Fitting a nanobody to the strands of the Ada metal binding domain

An exposed stretch of β-strand poses a mixed chemical problem, since a partner must accommodate backbone groups, nonpolar side chains and charges within a small area. The site considered here, on the metal binding domain of the bacterial protein Ada, was of this kind, with lysines lying among aliphatic and aromatic residues. The binder was a nanobody of 123 residues. Nothing was measured: every structure was predicted, and every statement about binding was inferred from those predictions.

Target sequence: MENKSNSKLIWKLVGLNGKIYLSEIPGTIGGNKLTRIYGMLDCQVAVRAIERGGYVNNRIFFLDEKTAIAAGYRPCAACMPEQYAIWKQKS

Starting nanobody: QVQLQESGGGLVQAGGSLRLSCTTSGLTLSLYVLSWFRQAPGEEREFVGAITWDGSSTDYADSVKGRFTISRDNAKNTFYLQMNSLKTEDTAVYYCAADGVGTYRLGRDIDYWGQGTQVTVSS

Backbone model:
């Protein structure tokens, strides 16, 4: 439930240094700080992990894919298979 | 058991200052963004400001920006709301809150709330 309807919208994002910062611009990419995998916010694998209750402590959010890549994360093979294939060829 | 306890509320004249404290127990602080909300009679609870656990990032509601400052003392598990240049419109019950870092939007799914402390600004 939202608090006051005219409250400022703020998001909890992770920057290049791995630290949480408060942003007035929404992020577009989710990540797992334990596995260092990034993916879509609605990734089915991530959603199921959250539903099981063990994932939330490791869940983070990035402004964009560039930020996630620069922070050392690799793409999720499930929700971002083309990006994953490119990443795997380079490793 | 997680607890958040506010203190420092009271009666103050317009133009005055007041400092609220929120003492936390039972929290792994690095897992939370700490924030202040307030609720005036007949109004919905509104965001006042927030601080990351290491103090490196803050944000404030436009109505209090420049007048209110959040700070923290991790050794005491306490964070503060310094309120300066108080206005009668700042009269409200003030709540501290712990907002888990694993949820996307600040303030949408607050994990823990304090009980609140009354601040009354008289003209």
């Amino acid at each position: 439930m939202e608090n006051k309807s005219n409250s400022k919208l703020i998001w909890k994002l992770v920057g290049l240094n791995g630290k949480i910062y408060l942003s007035e611009i929404p992020g577009t990419i989710g990540g797992n700080k334990l596995t260092r995998i990034y993916g879509m916010l609605d990734c089915q694998v991530a959603v199921r992990a959250i539903e099981r209750g063990g994932y939330v402590n490791n869940r983070i959010f990035f402004l964009d894919e560039k930020t996630a890549i620069a922070a050392g994360y690799r793409p999720c093979a499930a929700c971002m298979p083309e990006q994953y294939a490119i990443w795997k060829q380079k490793s | 058991q997680v607890q958040l306890q506010e203190s420092g509320g009271g009666l103050v004249q317009a133009g005055g200052s007041l400092r609220l404290s929120c003492t936390t127990s039972g929290l792994t602080l690095s897992l939370y963004v700490l924030s202040w909300f307030r609720q005036a009679p007949g109004e919905e609870r509104e965001f006042v400001g927030a601080i990351t656990w290491d103090g490196s990032s803050t944000d404030y509601a436009d109505s209090v920006k420049g007048r209110f400052t959040i700070s923290r003392d991790n050794a005491k598990n306490t964070f503060y709301l310094q309120m300066n240049s108080l206005k009668t419109e700042d009269t409200a019950v003030y709540y501290c809150a712990a907002d888990g870092v694993g949820t996307y939007r600040l303030g949408r799914d607050i994990d823990y709330w304090g009980q609140g402390t009354q601040v009354t600004v008289s003209s």

Residues were numbered sequentially along each chain, without an antibody scheme. In the starting model, the nanobody's CDR2 loop lay along target residues K19 to L22, CDR3 followed target L9 to K12, and the framework reached target K8 and I10. Each step made one change to the best design so far, the incumbent, which was replaced only by a variant predicted to be better.

The first step changed S to F at position 57 in CDR2, and predicted binding was greatly impaired. The serine had rested against target Y21 and hydrogen bonded to the backbone of target L22. The variant could not be placed reliably, perhaps because phenylalanine lacks the hydroxyl and needs much more room.

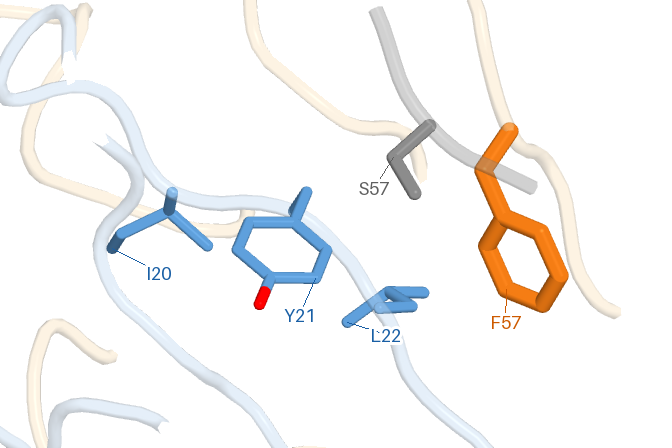
S to F at position 57, with the old side chain in gray, the new one in orange, and target I20, Y21 and L22 in blue. Only one of the repeated predictions is pictured each time, with dashes for its possible hydrogen bonds; some don't hold up in repeat predictions, and the text doesn't count them.

The variant with V to W at position 33, in CDR1, was expected to bind far less strongly. Valine had touched target K12 and L22, spanning two strands. No dependable arrangement emerged with tryptophan, whose indole was probably too large for that space.

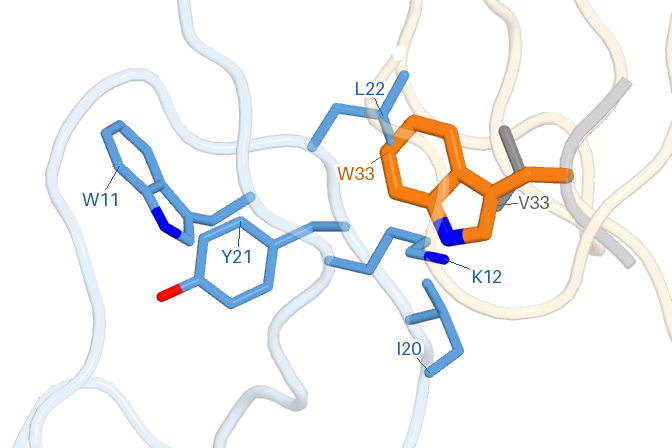
V to W at position 33, overlaid on the incumbent's pose, with target K12, I20 and L22.

Relative to the incumbent, D to W at position 99 in CDR3 was predicted to disfavor complex formation strongly. The aspartate had lain against target K12 and formed a salt bridge with it. Tryptophan left the binding geometry uncertain, and either the lost charge or the added bulk could have been responsible.

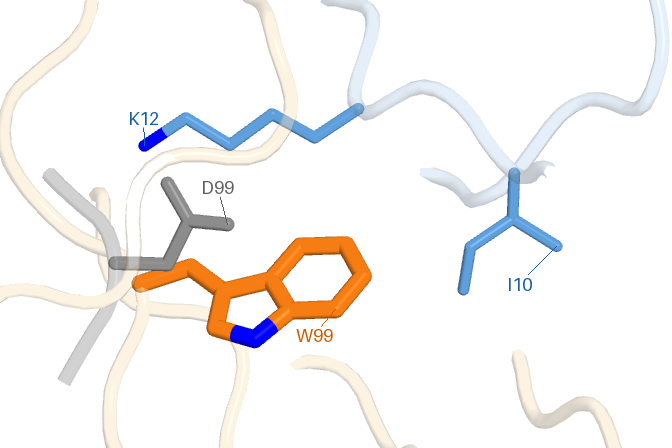
D to W at position 99, with target I10 and K12.

When R to E at position 105 was introduced into CDR3, modelled binding held about steady. Arginine had packed against target L9 and W11, whereas glutamate only grazed target L9 to K12. Neither the positive charge nor that close packing therefore seemed essential. With no gain to carry forward, the incumbent kept its arginine.

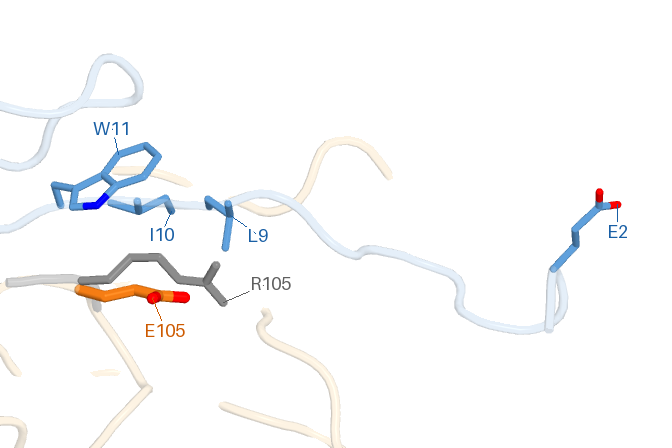
R to E at position 105, with target E2, L9, I10 and W11.

Under L to E at position 106, also in CDR3, computed binding was severely impaired. Leucine had contacted target I10 and K12 while its backbone hydrogen bonded to that of I10. Although glutamate might in principle pair with the lysine, the variant found no convincing position. A carboxylate was presumably a poor substitute for a hydrocarbon side chain covering a backbone pairing.

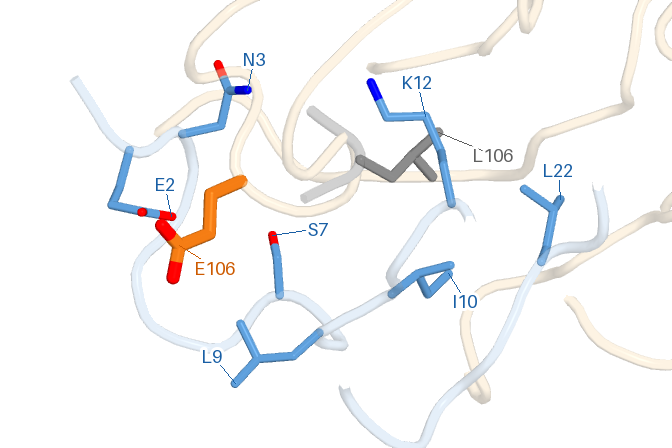
L to E at position 106, overlaid on the incumbent's pose, with target L9, I10, K12 and L22.

The variant carrying R to V at position 105 was predicted to bind much less strongly. Arginine's contacts with target L9 and W11 gave way to a poorly defined complex. Since glutamate had been tolerated with little contact, lost packing was an unlikely explanation, and valine's branching close to the backbone may instead have disturbed the loop.

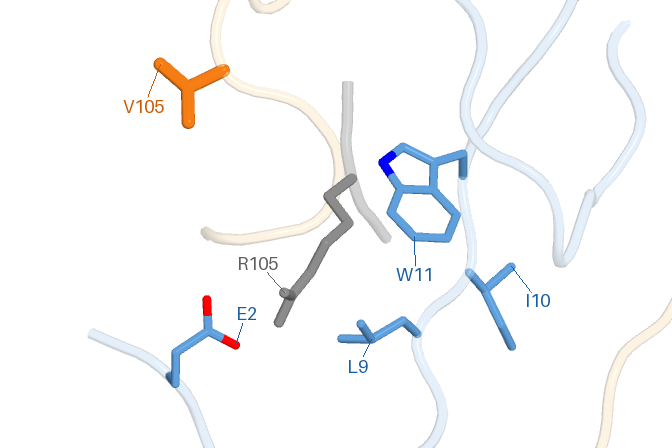
R to V at position 105, overlaid on the incumbent's pose, with target L9, I10 and W11.

In the models, G to I at position 100 seemed to disfavor complex formation heavily. This CDR3 glycine had hydrogen bonded to target K12 through its backbone, and the isoleucine variant had no trustworthy placement. Glycine permits close approaches and backbone angles that a branched residue resists, and the loop may have depended on either.

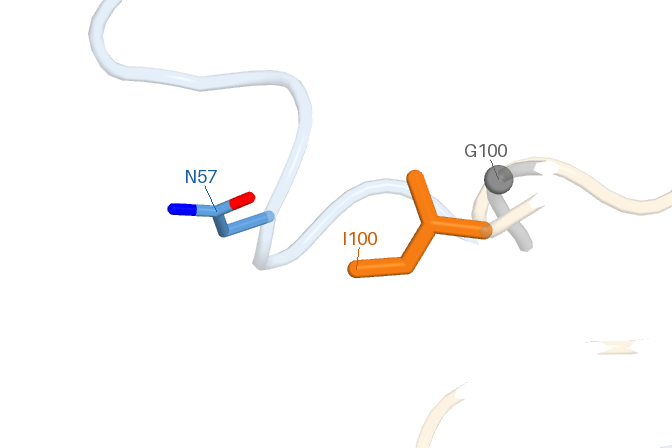
G to I at position 100, overlaid on the incumbent's pose, with target N57.

When V to L at position 33 was introduced, predicted binding declined sharply. No reliable arrangement replaced valine's fit against target K12 and L22. Leucine is also nonpolar and only one carbon larger, so this result, together with that for tryptophan, suggested a tight limit on size or shape.

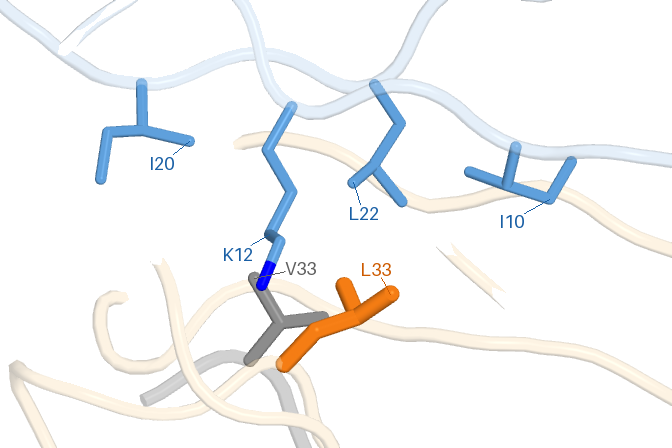
V to L at position 33, with target I10, K12, I20 and L22.

With R to G at position 105, modelled binding was impaired. The side chain that had met target L9 and W11 was gone, and the nanobody's placement became uncertain. Added flexibility was a possible cause. Across the variants at this position, a long polar side chain of either charge appeared to suit the loop best.

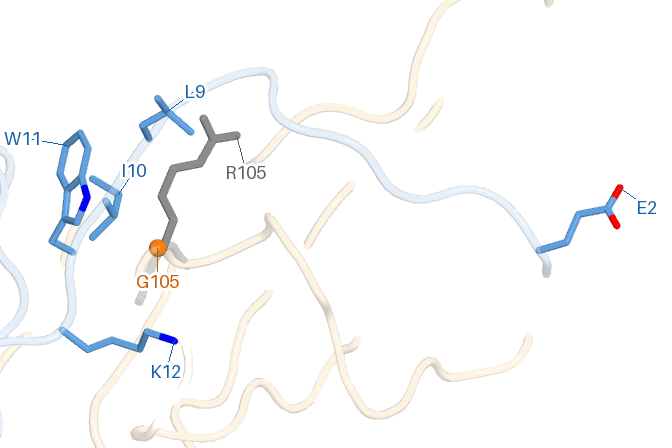
R to G at position 105, with target L9, I10, W11 and K12.

The variant with L to K at position 31, in CDR1, was computed to bind far less strongly. Leucine had made no consistent contact with the target, and the variant yielded no dependable complex, so the contacts did not explain the result. The leucine may have supported the nanobody's own loop structure.

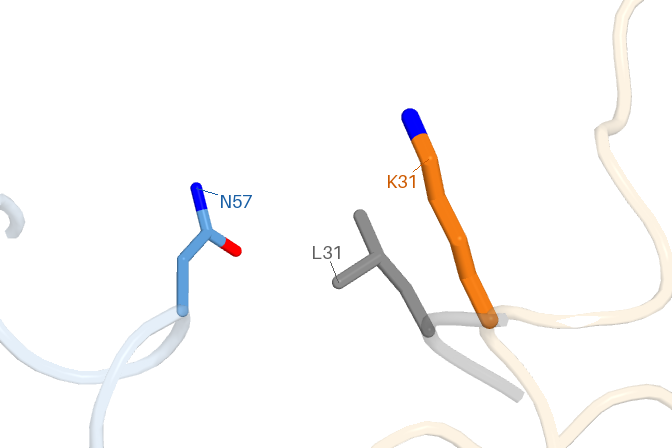
L to K at position 31, overlaid on the incumbent's pose, with target N57.

Relative to the incumbent, S to Y at position 56 in CDR2 was predicted to favor complex formation. Serine had merely brushed target I20, whereas tyrosine lay against target K19 and Y21 and hydrogen bonded to target N17. An aromatic ring can pack against both a lysine's methylene groups and another ring, and it probably covered surface that serine could not reach. This variant became the incumbent.

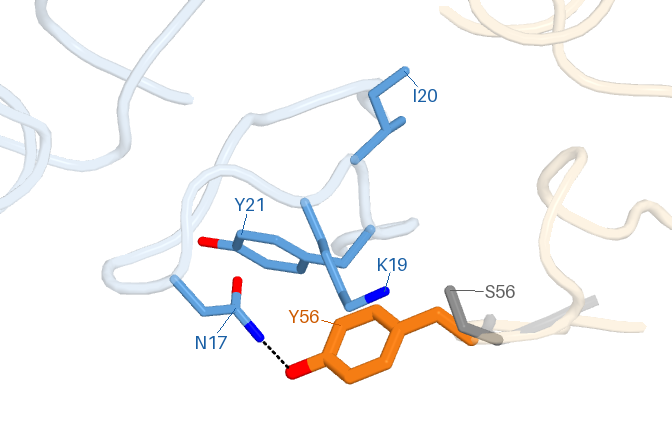
S to Y at position 56, with target N17, K19, I20 and Y21.

When T to W at position 52 was introduced into CDR2 of this incumbent, computed binding fell steeply. Threonine had fitted against target I20 and L22, but the tryptophan variant could not be positioned with confidence. Although these partners were nonpolar, there was probably too little room beside them for an indole.

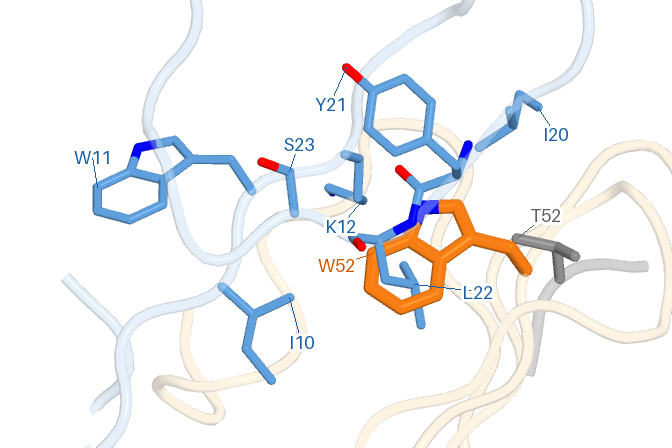
T to W at position 52, overlaid on the incumbent's pose, with target K12, I20, Y21 and L22.

Under Y to F at position 56, predicted binding was essentially preserved. Phenylalanine lost the hydrogen bond to target N17 but retained the packing against target K19 and Y21. Because only the hydroxyl had been removed, the comparison implied that the ring supplied most of the earlier benefit. The incumbent retained tyrosine.

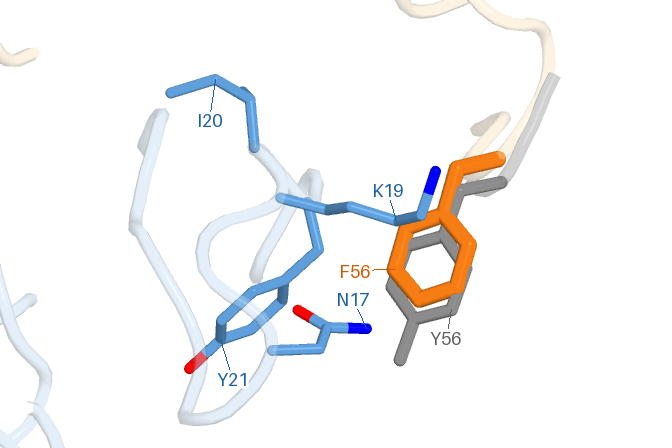
Y to F at position 56, with target N17, K19, I20 and Y21.

The variant with Y to N at position 104, in CDR3, was expected to bind more strongly. Tyrosine had contacted target W11, G27 and F61 and hydrogen bonded to the G27 backbone. Asparagine gave up both interactions with G27, while keeping the other two contacts and the backbone pairing with target K12. Elsewhere, E46 of the nanobody framework came against target K4. The smaller residue may have let the nanobody settle differently, though the contacts offered no clear reason for the gain. The change was carried forward alongside Y56.

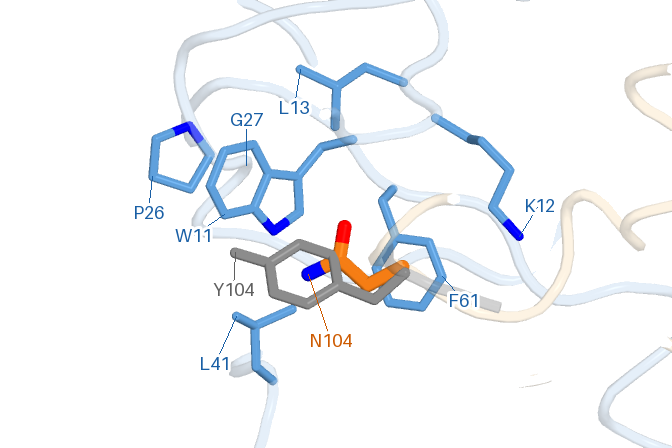
Y to N at position 104, with target W11, K12, G27 and F61.

Compared with that incumbent, T to H at position 103 in CDR3 seemed, in the models, to favor complex formation. Threonine had hydrogen bonded to target K12 through both backbone and side chain. Histidine kept only the backbone bond, and the nanobody's N104 ceased to pack against target W11. These losses did not account for the improvement. The variant became the incumbent, carrying Y56, H103 and N104.

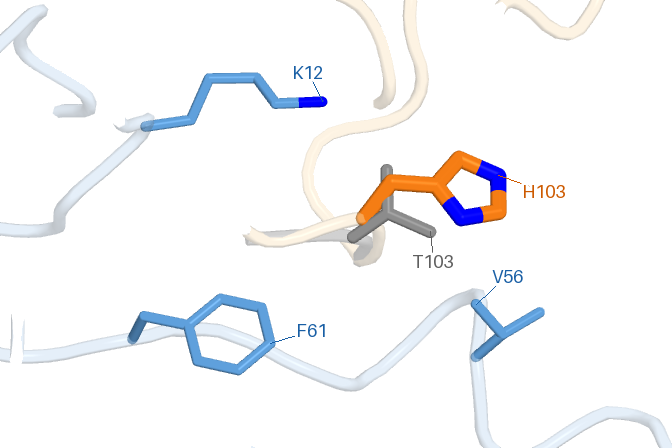
T to H at position 103, with target K12, V56 and F61.

When A to M at position 50 was introduced into CDR2, modelled binding declined greatly. Alanine had made only glancing contact with target L22, and methionine produced no well-defined complex. The light contact evidently did not signal usable space, and the longer side chain may have crowded the target or neighboring nanobody residues.

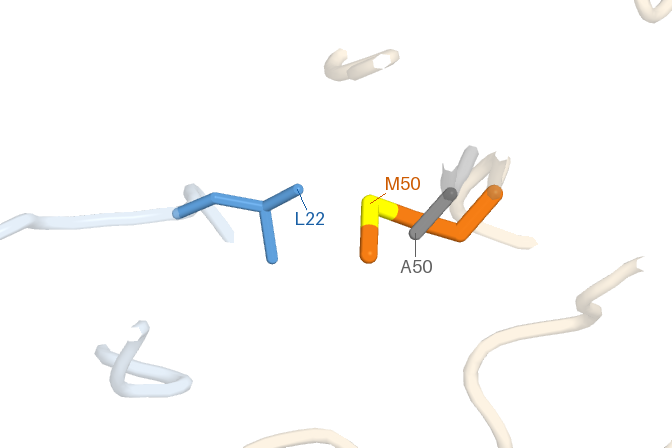
A to M at position 50, with target L22.

Under D to N at position 54, in CDR2, predicted binding was impaired. Aspartate had formed a salt bridge with target K19, whereas asparagine only skimmed target K19 and I20. The nanobody's Y56 also lost its contacts with target N17 and K19, and its F47 left target I10. New packing of nanobody S57 and L106 against target L22, and of N104 against target W11, did not compensate. Since the two side chains are nearly equal in size, the negative charge was probably what mattered.

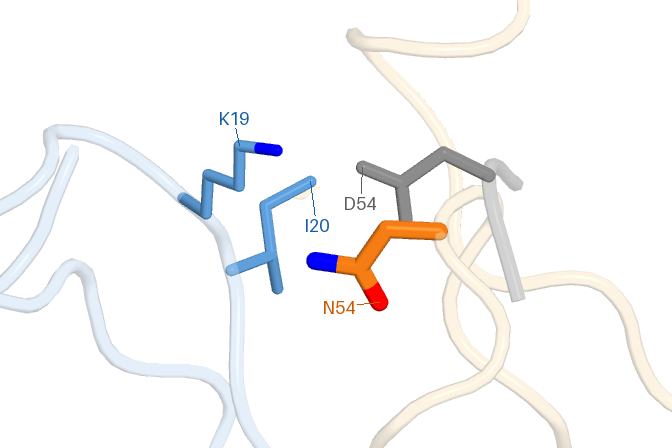
D to N at position 54, with target K19 and I20.

The variant with Y to K at position 56 was predicted to bind far less strongly. Where tyrosine had engaged target N17, K19 and Y21, lysine made no lasting contact. The salt bridge from nanobody D54 to target K19 disappeared, as did the packing of nanobody F47 and D59 against target I10 and L22, respectively, although N104 gained target W11 and L106 gained target L22. Beyond the loss of the ring, repulsion from target K19 plausibly unsettled CDR2.

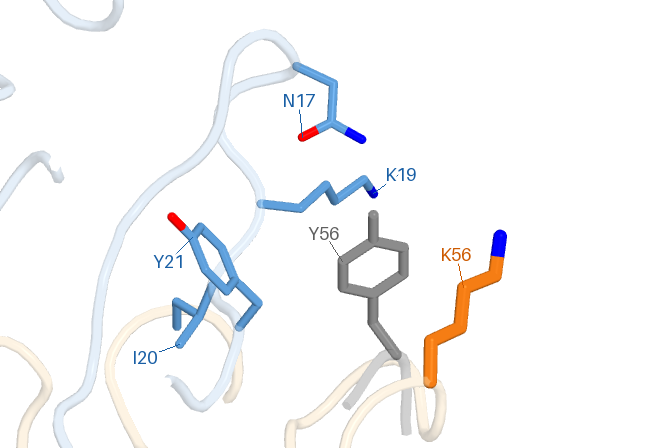
Y to K at position 56, with target N17, K19, I20 and Y21.

The best design overall thus combined S to Y at position 56, Y to N at position 104 and T to H at position 103. It was predicted to bind far better than the starting nanobody, and its interface was modelled with confidence.

Final nanobody: QVQLQESGGGLVQAGGSLRLSCTTSGLTLSLYVLSWFRQAPGEEREFVGAITWDGYSTDYADSVKGRFTISRDNAKNTFYLQMNSLKTEDTAVYYCAADGVGHNRLGRDIDYWGQGTQVTVSS

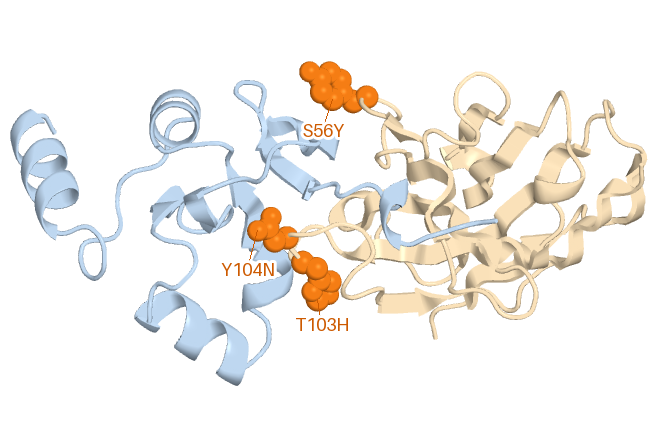
The whole final complex, with the target in pale blue, the nanobody in pale orange, and side chains that differ from the start as orange spheres.

Taken together, the predictions favored a binder that paired its CDR3 backbone with target I10 and K12 and met the target's lysines with carboxylates, D54 for target K19 and probably D99 for target K12. Nanobody D59 and D62 similarly paired with target K8, but were never varied. On the nanobody, the models preferred an aromatic ring at position 56, with or without a hydroxyl, and the nonpolar leucine at 106. They also favored compact residues at 33, 50, 52 and 57, glycine at 100, and a long polar side chain at 105. Histidine at 103 and asparagine at 104 were preferred for reasons the contacts left unclear. The predictions argued against added bulk where the nanobody already lay close to the target's strands, against a charged residue in place of leucine at 31 or 106, and against a positive side chain beside target K19.